Scientist: The surface this nanobody covers on the bacterial nucleoid-associated protein KGZ58_08070 is made of helices and a loop near the C-terminus, rich in methionine and glutamine.

The target is MSMPNMQQMMKQVQKMQKQMEKVQSELELKTLTVEVGGGAVKVTANGKQQILKIEIEKDVINPDDKEMLEDLVLAGVNKAHEEASKMASEEMSKATSGLVPNIPGLDMLGM

The starting nanobody is QVQLQESGGGLVQPGGSLRLSCAASGRALRTLMSGWFRQAPGKGREFVASISPKSGGTDYTDSVKGRFTISRDNAKNTMYLQMNNLKPEDTATYYCARLSVELFGGYLVPSIHWGQGTQVTVSS

Predicted structure:
């Protein structure tokens, strides 16, 4: 394998950037759903960490215990955000594996 | 903010000479792969010359070998392209370029930083 010159490295950089743009677009379409409270609250997020849906079981909607509902929703949203962030990191790492160019003078390692 | 600034372009007769300069700010040129590209009207950018960060080893496209010389002055953080025996086909906008990194989605990825370009026109 010949050592890349600057022209070859420029092509590799453009290829990696295009792949990363593709992954970002695909992450917007990927979703996950988390549950808290034994399924009392379900929260759906996408790979861009947008909250898409909150589903609340009727039997936890109690005007006399507003604090419990608020706690469940808060927990669900935080969990959904955390899981969506993990999914995005995994997809980005997979998509860039093997595409990281060997550029002299740059401290780039596989991601 | 401008990190690479070209100068030294102009109008020159065939057989003439020009010296292009690329002043860098921020990171030193000796730490990153750097070079010159050119773009004629209606065409893509093509590689002209590069200089390696540590060794100072040079590389050139075939059409300029023996006529162009890339060099670097580390004290001034400036890269040069000495162009001799210029021909009409050398007419183009010349860009200096430096390989760098940027954050994308929380990851460091390679990127190319370009100067603004300087026009070289070779005609009688």
């Amino acid at each position: 394998m010949s050592m890349p010159n600057m022209q070859q490295m420029m092509k590799q950089v453009q290829k990696m950037q295009k792949q990363m743009e593709k992954v970002q677009s695909e992450l917007e379409l990927k979703t996950l759903t988390v549950e808290v409270g034994g399924g009392a609250v379900k929260v759906t997020a996408n790979g861009k960490q947008q909250i898409l849906k909150i589903e609340i079981e009727k039997d936890v909607i109690n005007p006399d215990d507003k604090e419990m509902l608020e706690d469940l929703v808060l927990a669900g949203v935080n969990k959904a955000h955390e899981e969506a962030s993990k999914m995005a990191s995994e997809e980005m790492s997979k998509a860039t594996s093997g595409l990281v160019p060997n550029i002299p003078g740059l401290d780039m390692l596989g991601m | 903010q401008v990190q690479l600034q070209e100068s030294g372009g102009g109008l020159v007769q065939p057989g003439g000479s020009l010296r292009l300069s690329c002043a860098a700010s921020g990171r030193a040129l000796r730490t990153l792969m750097s070079g010159w590209f050119r773009q004629a009207p209606g065409k893509g950018r093509e590689f002209v010359a590069s200089i390696s960060p540590k060794s100072g080893g040079t590389d050139y496209t075939d059409s300029v070998k023996g006529r162009f010389t890339i060099s670097r002055d580390n004290a001034k953080n400036t890269m040069y392209l000495q162009m001799n025996n210029l021909k009409p086909e050398d007419t183009a906008t010349y860009y200096c370029a430096r390989l760098s990194v940027e954050l994308f989605g929380g990851y460091l990825v390679p990127s190319i930083h370009w100067g603004q370009g300087t026009q070289v026109t070779v005609s009688s």

Colleague: Numbering runs sequentially along each chain, without an antibody scheme. All the structures and effects on binding are computed, and only experiments could confirm them.

Scientist: What happens with S50R and P53F, both in the nanobody's CDR2?

Colleague: The starting design cannot be placed reliably on the target, so neither old residue has known partners. The pair is predicted to weaken binding. Placement stays uncertain, leaving no contacts to explain why.

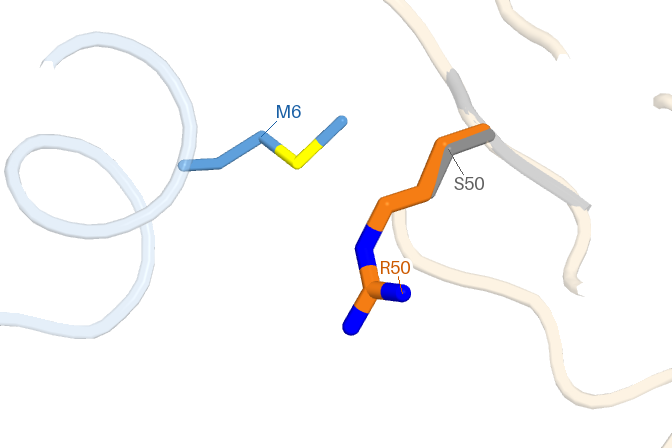
S50R near target Met6, with the old side chain gray, the new one orange and target residues blue. Here and below, any dashes link polar atoms that lie close in one sampled model; the text counts only contacts that most of the models share.

Scientist: And S34N in CDR1 with K54R in CDR2?

Colleague: Again, the old contacts are unknown. This candidate is expected to enhance affinity and becomes the current lead. A credible pose appears, with Asn34 grazing target Met6 and Arg54 brushing target Pro104, Gly105 and Met108. Arginine's broad charged tip may suit that loop, but either replacement could be responsible.

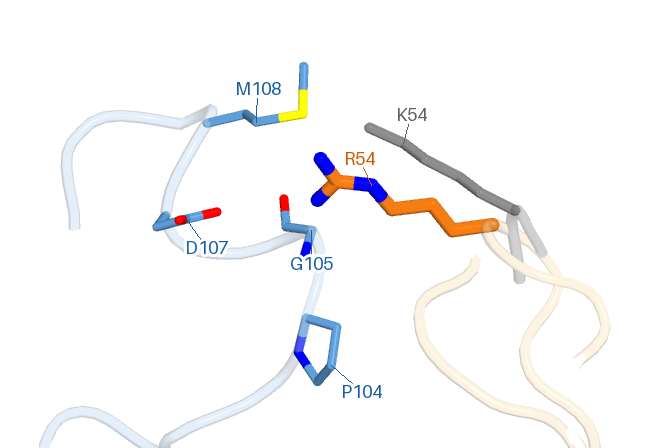
K54R beside target Pro104, Gly105, Asp107 and Met108.

Scientist: What about G35F in CDR1 and R98F in CDR3?

Colleague: Both old residues lightly touch target Met6. The calculation disfavors the pair, and the pose becomes unreliable. A ring may not fit where glycine was, or the arginine may support the nanobody's own structure.

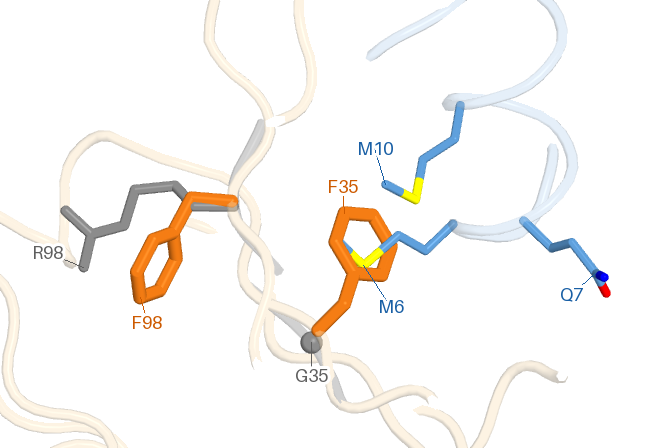
G35F and R98F with target Met6, Gln7 and Met10.

Scientist: How do Y107H and P110M fare in CDR3?

Colleague: Binder Tyr107 rests against target Met20 and Met92. Binder Pro110 nestles among target Val13, Pro101, Leu106 and Met111, and its backbone hydrogen-bonds to target Gln17. The candidate is predicted to weaken binding greatly, with no dependable pose. Histidine offers less nonpolar surface, and losing proline may loosen the loop.

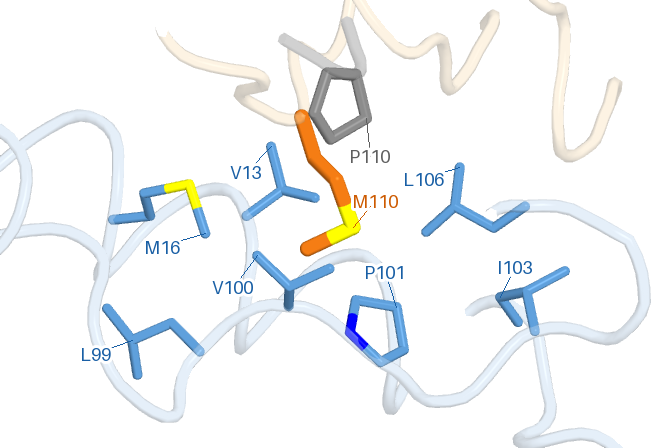
P110M among target residues including Val13, Met16, Pro101 and Leu106.

Scientist: Suppose L32F in CDR1 comes with Y107L.

Colleague: Binder Leu32 lies against target Ile103 and Leu106, while the tyrosine meets those same methionines. This candidate is inferior by the score, and its placement is unresolved. Both replacements are hydrophobic, so shape may matter: one adds a ring and the other removes one.

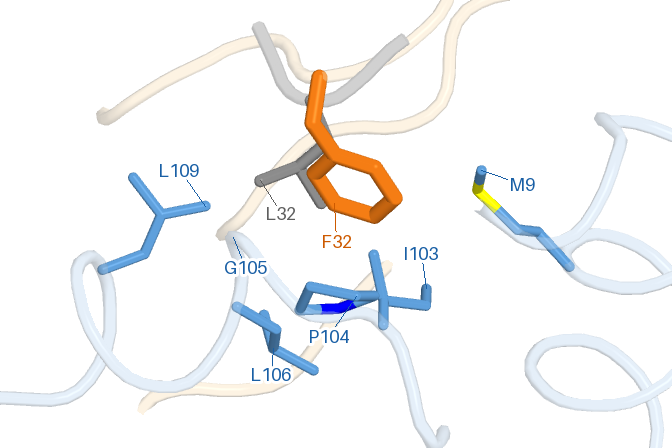
L32F near target Met9, Ile103, Leu106 and Leu109.

Scientist: What do L108K and I112R do in CDR3?

Colleague: Binder Leu108 just reaches target Met111, and binder Ile112 sits against target Met10, Val13 and Gln14. The pair is expected to reduce affinity sharply. No trustworthy pose remains, plausibly because burying positive charges against largely nonpolar surface is costly.

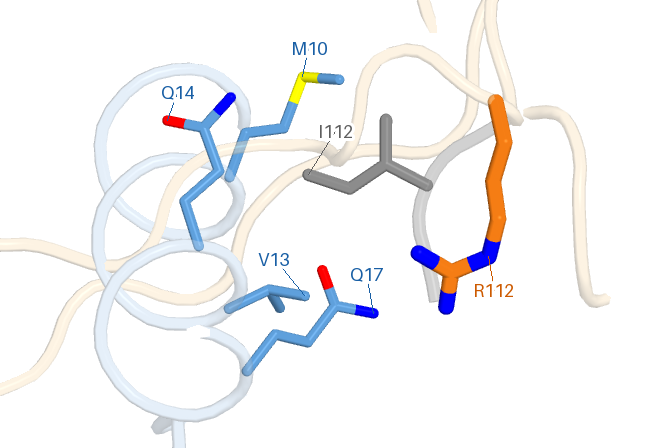
I112R beside target Met10, Val13, Gln14 and Gln17.

Scientist: And R54V with Y107F?

Colleague: Binder Arg54 skims the target loop, and Tyr107 leans on target Met20 and Met92. Predicted binding is essentially unchanged, so the current lead stays. Val54 has no lasting contact, Phe107 meets target Ser89 and Met92, and binder Phe104 gains target Gln24. The arginine and the tyrosine hydroxyl both look dispensable here, unless their effects cancel.

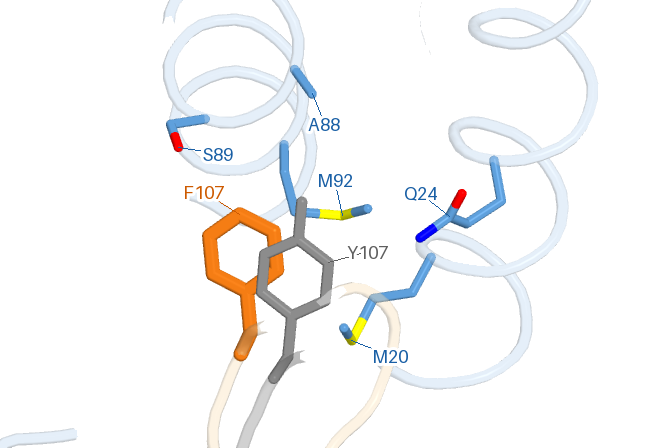
Y107F with target Met20, Gln24, Ala88, Ser89 and Met92.

Scientist: What if Y107F accompanies L32M?

Colleague: That alters the tyrosine on target Met20 and Met92 and the leucine on target Ile103 and Leu106. The calculation disfavors it, and the pose turns uncertain. Since Y107F is tolerated in the previous pairing, suspicion falls on L32M. Leucine's compact branching may fit better than flexible methionine or bulky phenylalanine.

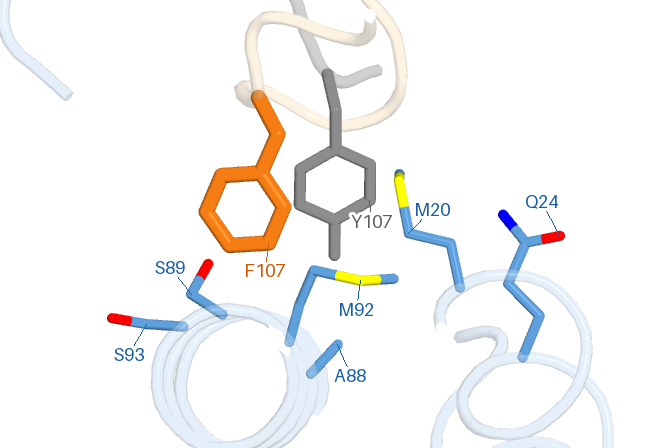
Y107F near target Met20, Ala88, Ser89, Met92 and Ser93.

Scientist: And Y107F with R30G in CDR1?

Colleague: Binder Arg30 hydrogen-bonds to the backbone of target Gly105, and Tyr107 has its usual methionine partners. The score is about level, and neither replacement is kept. Gly30 makes no persistent contact, while Phe107 again meets target Ser89 and Met92. The lost hydrogen bond may be worth little because water can substitute for it.

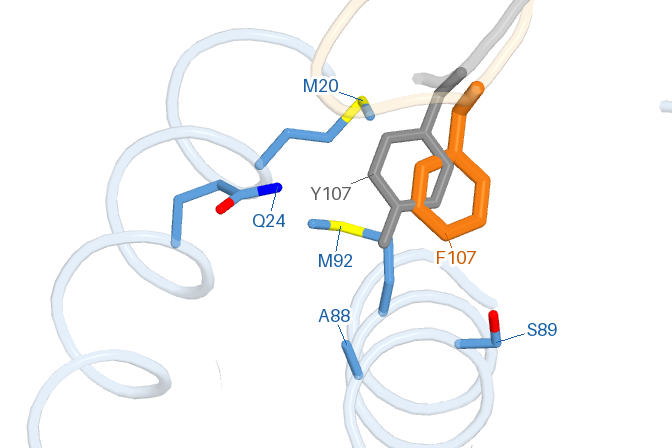
Y107F alongside target Met20, Gln24, Ser89 and Met92.

Scientist: How about D59S in CDR2 with I112M?

Colleague: Binder Asp59 grazes target Asn5, and Ile112 covers target Met10, Val13 and Gln14. These replacements are predicted to weaken binding, and the complex is no longer well defined. Position 112 may need isoleucine's shape as well as its hydrophobicity, though the lost aspartate could also matter.

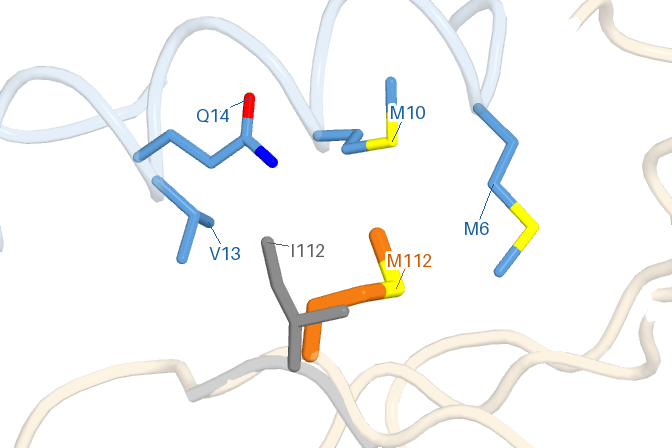
I112M near target Met6, Met10, Val13 and Gln14.

Scientist: What comes of F104S and Y107F together in CDR3?

Colleague: Both old rings contact target Met20, and Tyr107 also reaches target Met92. The calculation favors this candidate, making it the current lead. Ser104 lightly touches target Gln24, and Phe107 settles against target Met20, Ala88 and Met92. Binder Arg30 also gains target Leu109, and binder Pro110 gains target Met16. Removing one ring may let the other seat better, although neither replacement appears alone.

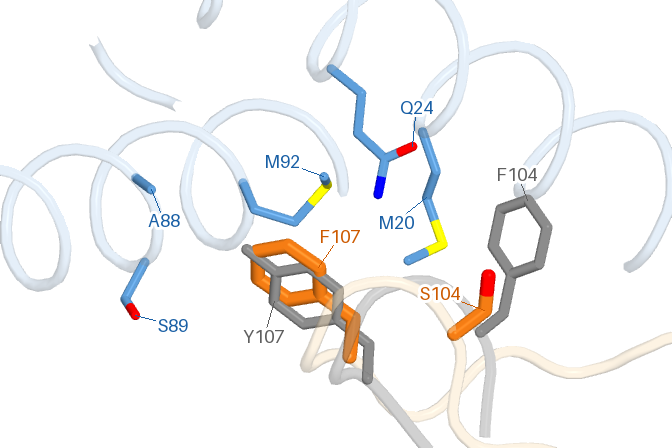
F104S and Y107F with target Met20, Gln24, Ala88 and Met92.

Scientist: From there, what about R54Y and I112R?

Colleague: Binder Arg54 now lies against target Pro104 and Gly105, and Ile112 still covers target Met10, Val13 and Gln14. The candidate is far inferior by the score and cannot be placed reliably. Both candidates containing I112R drop steeply, suggesting that this patch resists charge, though the tyrosine may contribute.

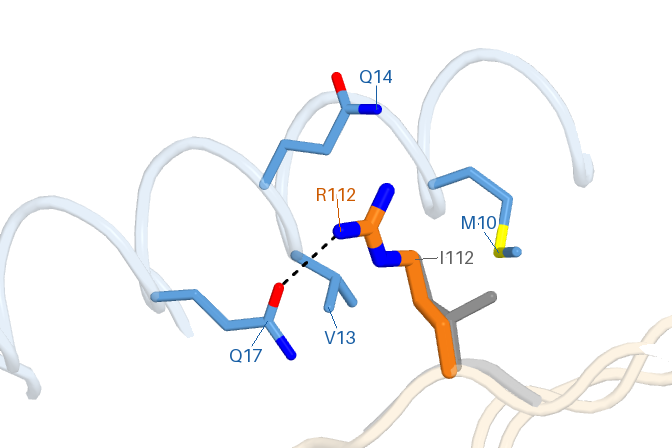
I112R facing target Met10, Val13, Gln14 and Gln17.

Scientist: And G35L with R54F?

Colleague: Binder Gly35 is in faint contact with target Met6, and Arg54 rests on target Pro104 and Gly105. A large reduction in affinity is expected. Leu35 does reach target Met6 and Met10, but binder Phe37 and Leu99 lose target Met6, and binder Met33 loses target Met9. Binder Leu99 picks up target Val13 and Ile103, while Phe54 only brushes target Gly105. Bulk at position 35 may displace the target helix, so its new contacts could come at the neighbors' expense.

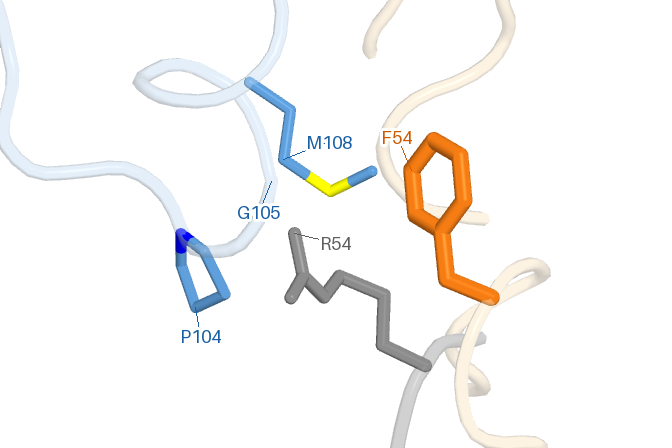
R54F beside target Pro104, Gly105 and Met108.

Scientist: What happens with F107Y and L108M?

Colleague: Binder Phe107 contacts target Met20, Ala88 and Met92, and binder Leu108 contacts target Met111. The pair is predicted to weaken binding. Tyr107 keeps only target Met92, and Met108 shifts to target Leu109. Binder Leu32, Arg54 and Pro110 lose target Ile103, Gly105 and Met111, respectively. The hydroxyl may fit poorly now that position 104 is serine, or the methionine may disturb the target loop.

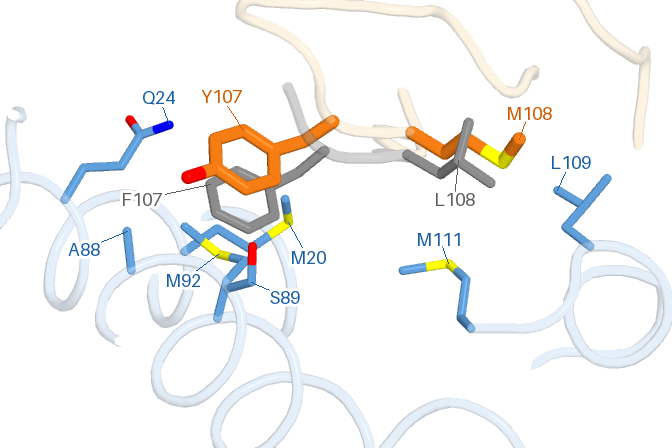
F107Y and L108M near target Met20, Ala88, Met92, Leu109 and Met111.

Scientist: How do R30L and G106Q compare?

Colleague: Binder Arg30 lies along target Gly105 and Leu109, while Gly106 in CDR3 has no stable partner. This candidate is superior by the score and becomes the current lead. Leu30 keeps the same partners without a charge. Gln106 hydrogen-bonds to target Gln49, Ser85 and Ser89, and to the backbone of Ser85. Its amide, both donor and acceptor, seems well matched to that polar patch, but the leucine may share the credit.

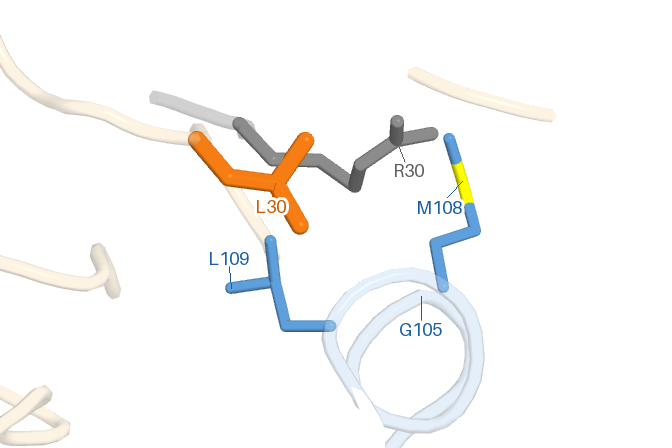
R30L beside target Gly105, Met108 and Leu109.

Scientist: And T31I in CDR1 with G57S in CDR2?

Colleague: Neither old residue touches the target consistently. Expected affinity is about the same, and the current lead stands. The new side chains find no steady partners either, which probably explains the indifference, although binder Leu32 loses target Gly105.

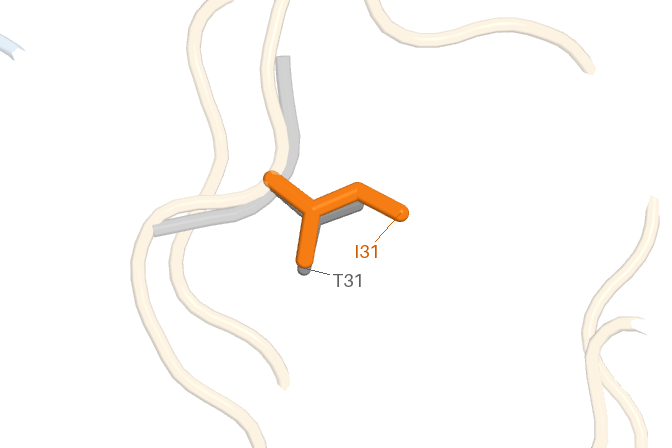
T31I, with no target residue close enough to be drawn.

Scientist: Which design comes out best overall?

Colleague: The one carrying R30L, S34N, K54R, F104S, G106Q and Y107F. It is predicted to bind far more strongly than the start, with moderate confidence in the interface.

Its sequence is QVQLQESGGGLVQPGGSLRLSCAASGRALLTLMNGWFRQAPGKGREFVASISPRSGGTDYTDSVKGRFTISRDNAKNTMYLQMNNLKPEDTATYYCARLSVELSGQFLVPSIHWGQGTQVTVSS

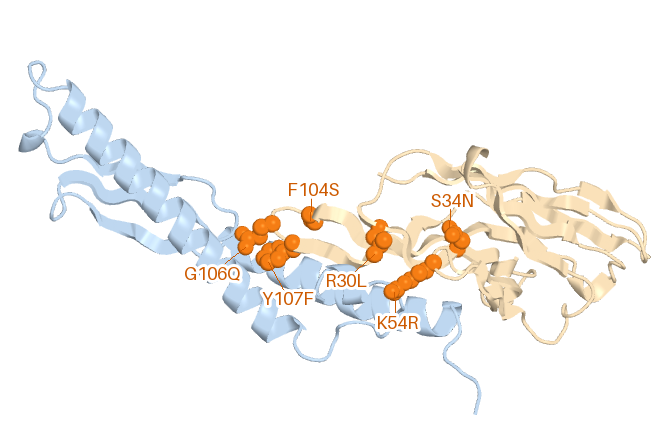
The whole final complex, with the target pale blue, the binder pale orange and side chains that differ from the start as orange spheres.

Scientist: So what does this target want from a binder?

Colleague: The predictions favor broad hydrophobic coverage with well-fitted shapes. Binder Met33, Leu99 and framework Phe37, Phe47 and Trp114 gather around target Met6, Met9 and Met10. Binder Pro110 and Ile112 continue along that helix at target Val13, while binder Phe107 spans target Met20, Leu27, Ala88 and Met92. Binder Leu30, Leu32, Val101 and Leu108 cover the target stretch from Ile103 to Leu109.

Polar side chains are favored where they have partners. In the final model, binder Ser104 hydrogen-bonds to target Gln24, binder Gln106 engages target Gln49, Ser85 and Ser89, and binder Arg54 forms a salt bridge with target Asp107.

Because replacements come in pairs, individual blame is tentative. Still, the predictions favor keeping leucine at binder position 32, proline at 110, isoleucine at 112 and a nonpolar ring at 107. They argue against bulk at 35, aromatic rings at 54, and positive charge at 108 or 112.